Substitutions in a minibinder against Mucin-5AC

The site on Mucin-5AC from Lachnospiraceae posed a mixed chemical problem: aromatic rings, acidic side chains and glycine-containing loops lay close together. A binder had to cover the rings while leaving partners for the charges and exposed backbone. All structures and binding effects were computational predictions, with no experimental measurements behind them.

Target, possibly a single domain: MKQLAEIKVGSTVIIGGMAWNVLAQEEGKTLCIADTILEKRAFDDGGSNDWKKSSLRERLNGKFLNALYEELKAKGIGQDAILEQIQDLTTDDGLKDYGSSTDKVFLLTCEQYRQYRKYMRDVHDWWWLITADSTINNFARIVGTDGTLGDGYAYGGNSGVRPACAFSSSIKVDEEEE

Starting binder, 78 residues: MFDPEDFNRLSSDPELLEEFLEIASERYFPDDPELIRILRDAFHFSNRPAVEEAEEALADPEVLAGYRAAVEEVRRLR

A model of the two together, with the target as the first chain:
């Protein structure tokens, strides 16, 4: 096992019983995204493309986060190993009405996807980004099967969930073999 | 046009979607395979082009009524 801080960007690590792609190393903080789509689910059951009001946010920071905490606890790792992350919710067309969110489990923005996609496993399926298409419609952005950006109707239940977390870089992890 | 719960169910359950499309095709739109494709694409892809094409088709009150009747039949199955 190595400290997470020692893991090369673009590598895959096991944290909380699941595989994560390492996207960035910052001081004390390692940004990761789930290696695979974990489930398919609507962005919001009520059709909102505002992450702050979404049922997906609630699920990821409820049931999913709690399960992750239990896996970490079984390894002697405290809840403070999962850090809060501020995500910019500026819409893809540039509207700032949705502001930002602070969460322990989140999705990437379009900008983060563009910046970090070279370090992620290609999953060849649709999956949600956190970015709304606009405030005047019900679409959120998605990564398509070919890795291009598109949009998905927020009620749509056939887009994947690929959660992201910022972990404390001081935790010890197992690296998956390349 | 689309009820959120109906859209979620039809877009998240491929078997339910095929049951819906069979009912719609056989009972409500037997001579309109293009409408069946439009509805399939809207739920299968859930993207803007597919959803907007379906919303345009459903703007016709007769189409909307048949669609709603087909959805109601699917609700009774499950």
């Amino acid at each position: 096992m190595k400290q997470l801080a020692e893991i090369k960007v673009g590598s895959t690590v096991i944290i909380g019983g699941m595989a994560w792609n390492v996207l960035a190393q910052e001081e004390g903080k390692t940004l990761c995204i789930a290696d695979t789509i974990l489930e398919k689910r609507a962005f919001d059951d009520g059709g909102s493309n505002d992450w702050k009001k979404s049922s997906l946010r609630e699920r990821l920071n409820g049931k999913f986060l709690n399960a992750l905490y239990e896996e970490l606890k079984a390894k002697g790792i405290g809840q403070d190993a999962i850090l809060e992350q501020i995500q910019d919710l500026t819409t893809d067309d540039g509207l700032k009405d949705y502001g930002s969110s602070t969460d322990k489990v989140f999705l990437l923005t379009c900008e983060q996807y563009r910046q970090y996609r070279k370090y992620m496993r290609d999953v060849h399926d649709w999956w949600w980004l956190i970015t709304a298409d606009s405030t005047i419609n019900n679409f959120a952005r998605i990564v398509g099967t070919d890795g291009t950006l598109g949009d998905g109707y927020a009620y749509g239940g056939n887009s994947g969930v690929r959660p992201a977390c910022a972990f404390s870089s001081s935790i010890k992890v197992d690296e998956e073999e390349e | 046009m689309f009820d959120p719960e109906d859209f979620n169910r039809l877009s998240s359950d491929p078997e339910l979607l095929e049951e819906f499309l069979e009912i719609a095709s056989e009972r409500y739109f037997p001579d309109d395979p293009e409408l069946i494709r439009i509805l399939r694409d809207a739920f299968h892809f859930s993207n803007r082009p597919a959803v907007e094409e379906a919303e345009e088709a459903l703007a016709d009150p007769e189409v909307l009524a048949g669609y709603r009747a087909a959805v109601e039949e699917v609700r009774r199955l499950r």

Each mutant was made from the reference, the best design up to that point, and compared with it. All substitutions were in the binder.

Mutant 1. Were the binder to take on S46G, the predicted result would be a loss of binding. Loop residue S46 had formed a backbone-to-backbone hydrogen bond with target Y153. Glycine can form that bond too, but the mutant could not be placed reliably, perhaps because the loop became more flexible.

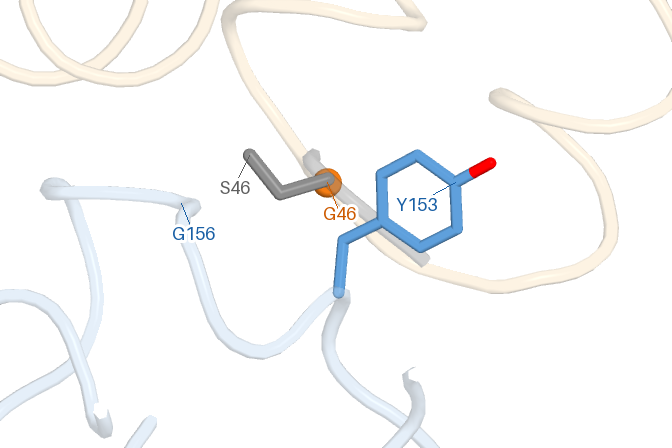
S46G near target Y153 and G156, with the old side chain gray, the new one orange and target residues blue. Throughout, dashed lines are the polar contacts of just the one model drawn; the text goes by what most predictions agree on, which may be fewer bonds.

Mutant 2. Binding with N8D and R48W was predicted to worsen greatly. N8 in helix 1 had hydrogen-bonded to the backbone of target Y155, while R48 in helix 4 had formed salt bridges with target D133 and D151. No dependable complex emerged. Losing the positive charge was a plausible cause, although N8D could have contributed.

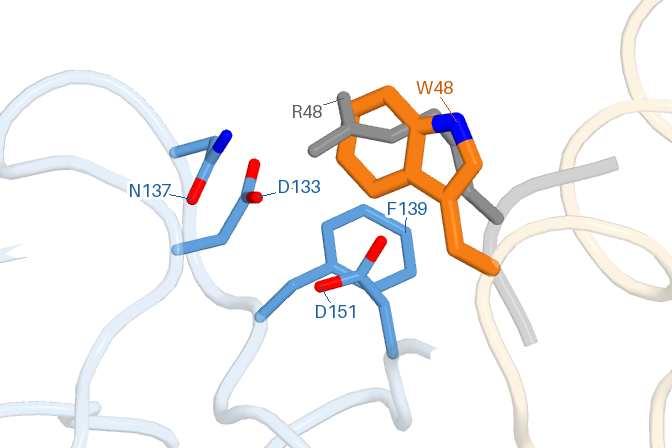
R48W near target D133, N137, F139 and D151.

Mutant 3. F7L, N8H and R48F were computed against the reference, and the outcome was strongly negative for binding. F7 in helix 1 had rested on target Y153, Y155 and G156. This ring, the N8 amide and the R48 charge were all replaced at once, and the binding mode became uncertain.

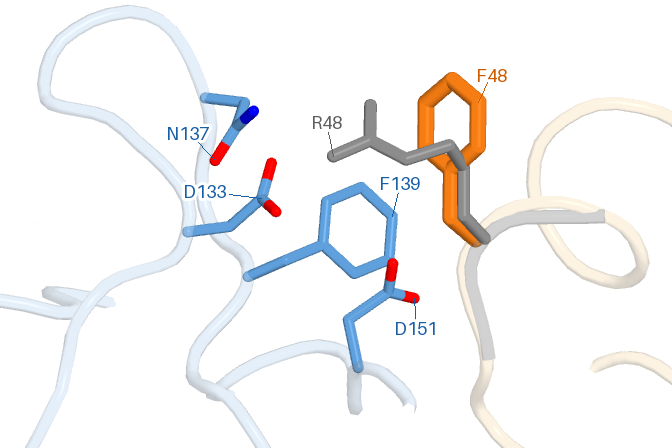
R48F overlaid on the earlier design's pose, near target D133, N137, F139 and D151.

Mutant 4. The binder bearing E5K was predicted to engage the target more tightly than the reference did, and replaced it. Neither side chain at this helix 1 position touched the target consistently, and packing of S12 on target G157 and V51 on target F139 was lost. The contacts did not explain the gain, though lysine may have suited the acidic surface at long range.

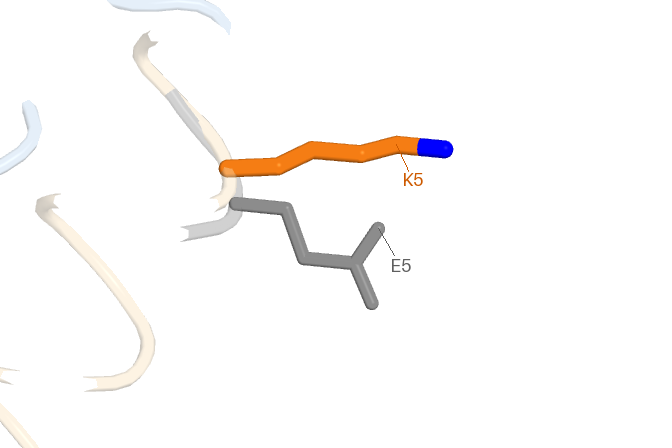
E5K, with no target residue close enough to be drawn.

Mutant 5. With P4L and F45Y, the predicted result was a loss of binding. Position 4 in helix 1 still lay against target Y155, and position 45 in helix 3 against target W126. The larger side chains found no new partners, and the cause of the loss remained unclear.

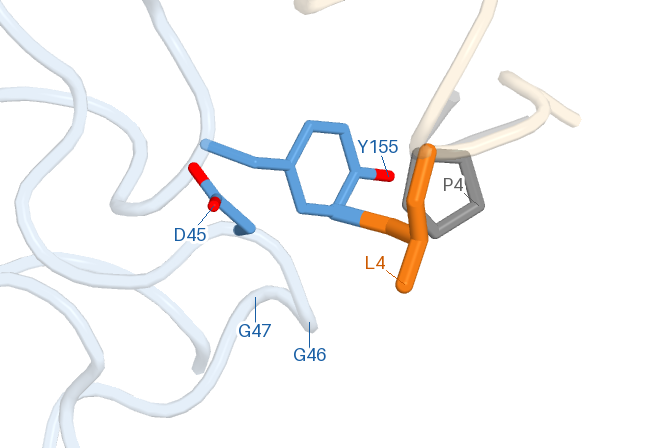
P4L near the target's D45, G46, G47 and Y155.

Mutant 6. Binding with S46G, now in the E5K background, was predicted to worsen sharply. The serine's backbone bond to target Y153 again gave way to an uncertain arrangement, consistent with a loosened loop.

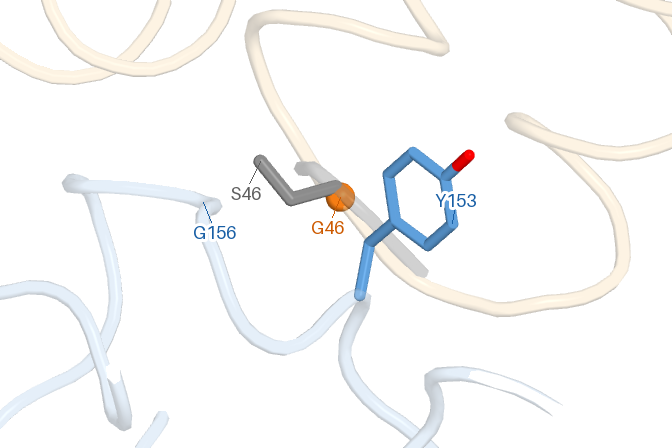
S46G near target Y153 and G156.

Mutant 7. For F7L, F43Y and F45L, the computed outcome was strongly negative for binding, and no reliable complex was obtained. F43 had made no lasting target contact, but F7 had covered target Y153 and Y155, and F45 had met target W126. Leucine may have covered these broad rings less well than phenylalanine, though no substitution was isolated.

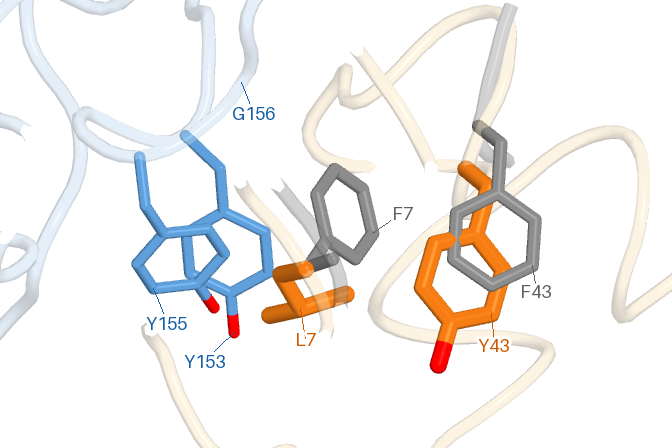
F7L and F43Y near target Y153, Y155 and G156.

Mutant 8. The binder bearing E55D was predicted to engage the target less tightly than the reference. E55 in helix 4 had grazed target Y153, which the shorter aspartate no longer reached consistently. S12 and V51 regained their lost packing, so aspartate's lower helix propensity may have mattered more than the contacts.

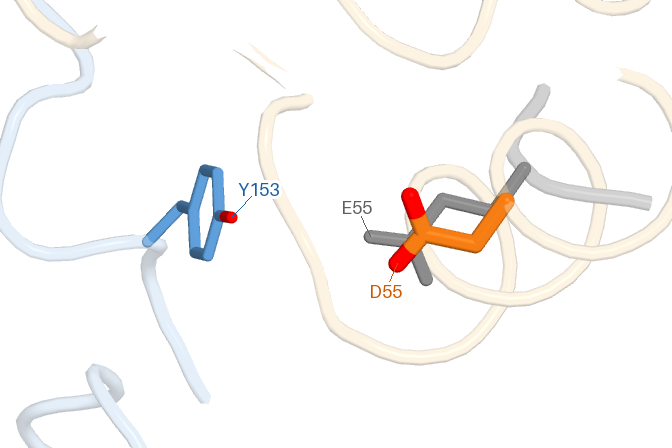
E55D near target Y153.

Mutant 9. Were F7Y introduced, the expected result would be weaker binding. Tyrosine kept the packing on target Y153, Y155 and G156. Elsewhere, S12 and V51 regained their packing, and R48 exchanged packing on target D151 for a backbone hydrogen bond. These shifts gave no clear explanation, but the added hydroxyl may have been costly to bury.

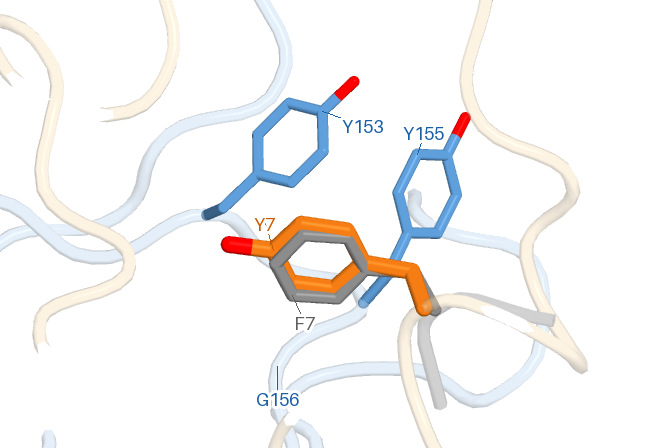
F7Y near target Y153, Y155 and G156.

Mutant 10. Predicted binding with S46G and L64R worsened markedly. G46 retained the backbone bond to target Y153, S12 again packed on target G157, and position 64 in helix 5 had no persistent target contact before or after. The contacts did not account for the loss; a looser loop or disturbed packing within the binder was possible.

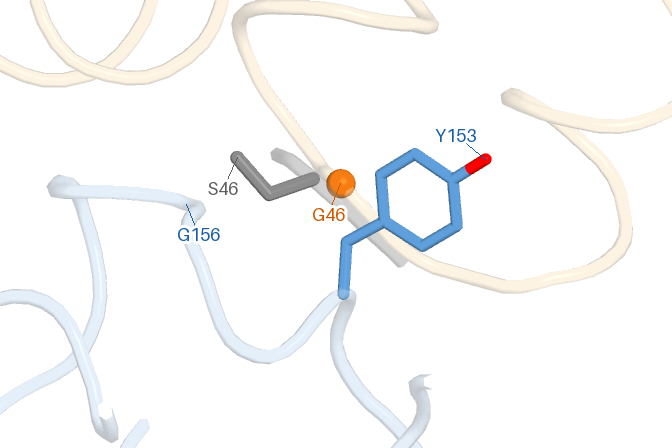
S46G near target Y153 and G156.

Mutant 11. F2A and P4G were computed against the reference with a positive outcome for binding, and both were carried forward. F2, in the N-terminal loop, had brushed target Y153 and Y155, whereas A2 made no stable contact. G4 only grazed target Y155, on which P4 had packed. The gain thus came with less contact, possibly because a trimmed terminus let helix 1 settle more easily.

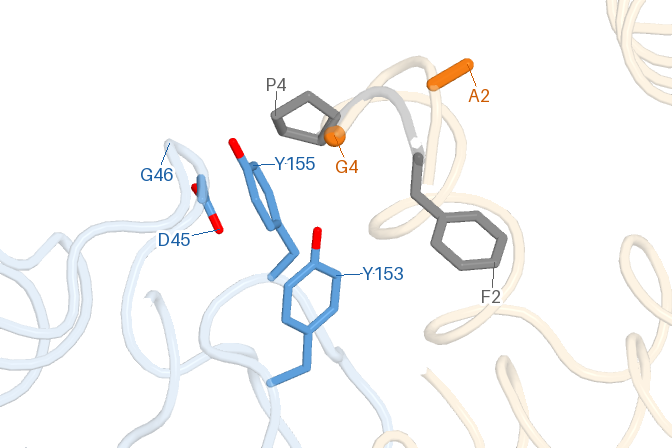
P4G and F2A near the target's D45, G46, Y153 and Y155.

Mutant 12. The binder bearing F7H, S12I and S46H was predicted to engage the target far less tightly, and its position was unresolved. S12 had been marginal, at target G157, but F7 and S46 had both met target Y153. A more polar ring at position 7 or crowding at position 46 could have been responsible.

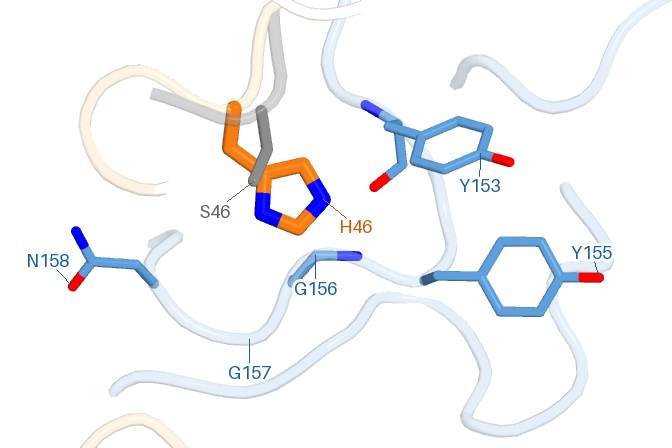
S46H overlaid on the earlier design's pose, near target Y153 and Y155 through N158.

Mutant 13. With S46G, N47L and A50P, the predicted result was an improvement in binding, and this mutant became the reference. Loop residue N47 had only skimmed target F139 and D151, whereas L47 packed on target W126 and I142. G46 kept its bond to target Y153, and new hydrogen bonds joined the F45 backbone to target W126 and the R48 backbone to that of target D151. P50 in helix 4, like A50, made no sustained target contact. Leucine's hydrophobic fit or stiffening by proline may have offset glycine's earlier cost, but none could be credited alone.

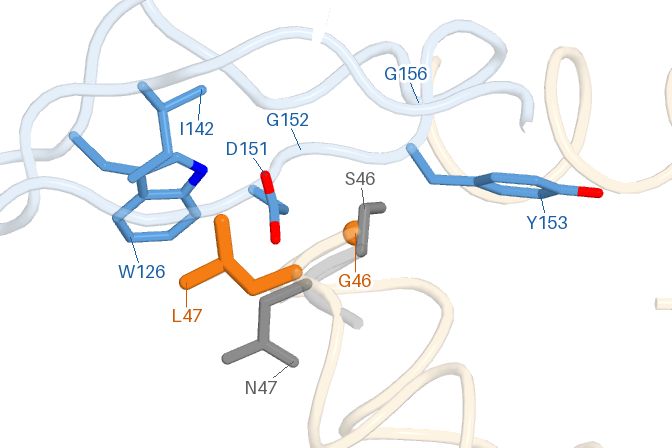
S46G and N47L near target W126, I142, D151, G152, Y153 and G156.

Mutant 14. Binding with F7I, S12V and H44N was predicted to worsen greatly, with no trustworthy model of the complex. S12 had scarcely reached target G157, while H44 in helix 3 had hydrogen-bonded to target N158 through both backbone and side chain. Losing either that side chain or the flat F7 ring could have explained the result.

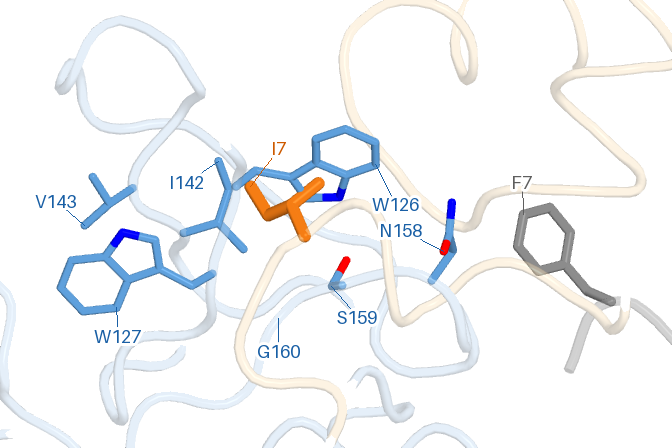
F7I overlaid on the earlier design's pose, near target W126, W127, I142, V143 and N158 through G160.

Mutant 15. For H44Y, the computed outcome was positive for binding, and the substitution was retained. Tyrosine gave up histidine's side-chain hydrogen bond to target N158, kept the backbone bond, and packed on target W126. N8 also gained packing on target D45. Covering the tryptophan was apparently worth more than the polar contact.

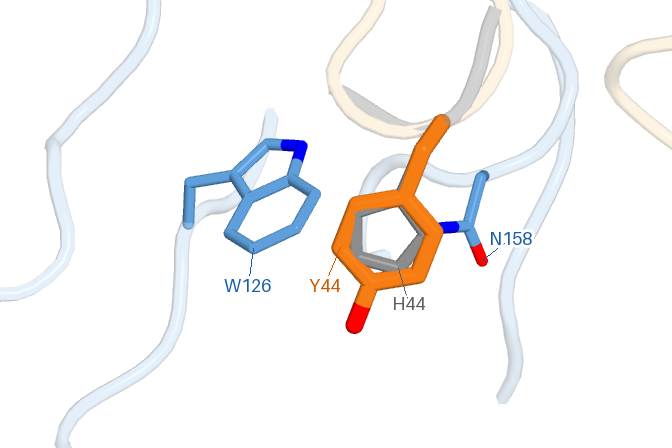
H44Y near target W126 and N158.

Mutant 16. The binder bearing R48Y was predicted to engage the target far less tightly than the reference. Y48 packed on target I136 and F139 and kept the backbone bond to target D151, but the salt bridges with target D133 and D151 disappeared. N8 and S11 also lost packing. This single substitution suggested that a ring could not stand in for the charge, in keeping with mutants 2 and 3.

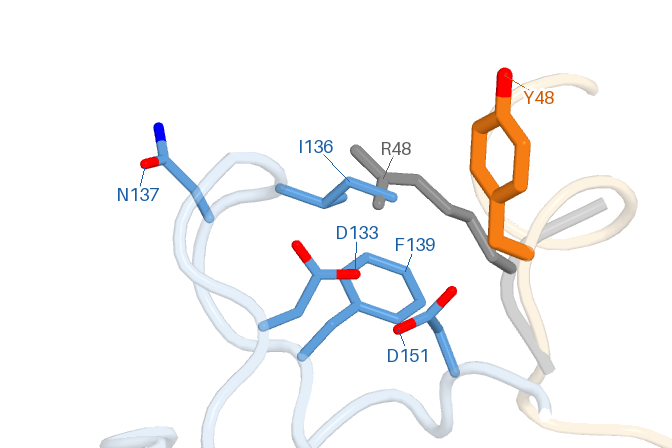
R48Y near target D133, I136, N137, F139 and D151.

The best design was mutant 15, which carried F2A, P4G, E5K, H44Y, S46G, N47L and A50P. Its interface was modelled with confidence, and its predicted binding was far better than that of the starting binder.

Final binder: MADGKDFNRLSSDPELLEEFLEIASERYFPDDPELIRILRDAFYFGLRPPVEEAEEALADPEVLAGYRAAVEEVRRLR

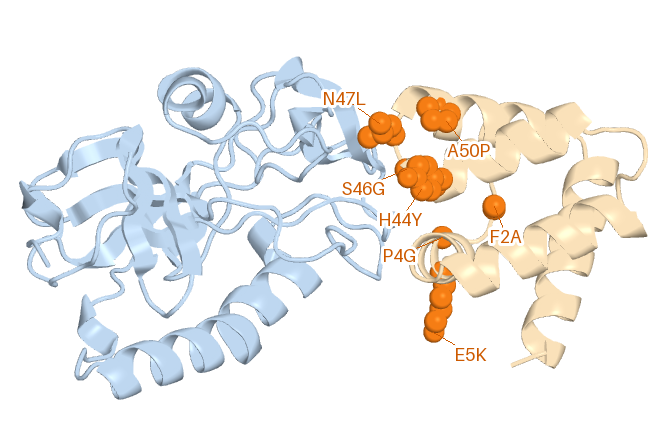
The final complex, with the target pale blue, the binder pale orange and side chains that differ from the start shown as orange spheres.

The predictions favored arginine at binder position 48, pairing with target D133 and D151, and phenylalanine at position 7, over target Y153, Y155 and G156. They also favored aromatic residues at positions 44 and 45 against target W126. In the best model, L47 and V51 added aliphatic packing on target I142 and Y153, respectively, while N8, S11 and G46 hydrogen-bonded to the target backbone at Y155, G157 and Y153. Away from this core, lysine at position 5, glutamate at 55 and small residues at 2 and 4 together were preferred. The predictions disfavored an aromatic residue at position 48, even an added hydroxyl on F7, and glycine at 46 without the accompanying L47 and P50.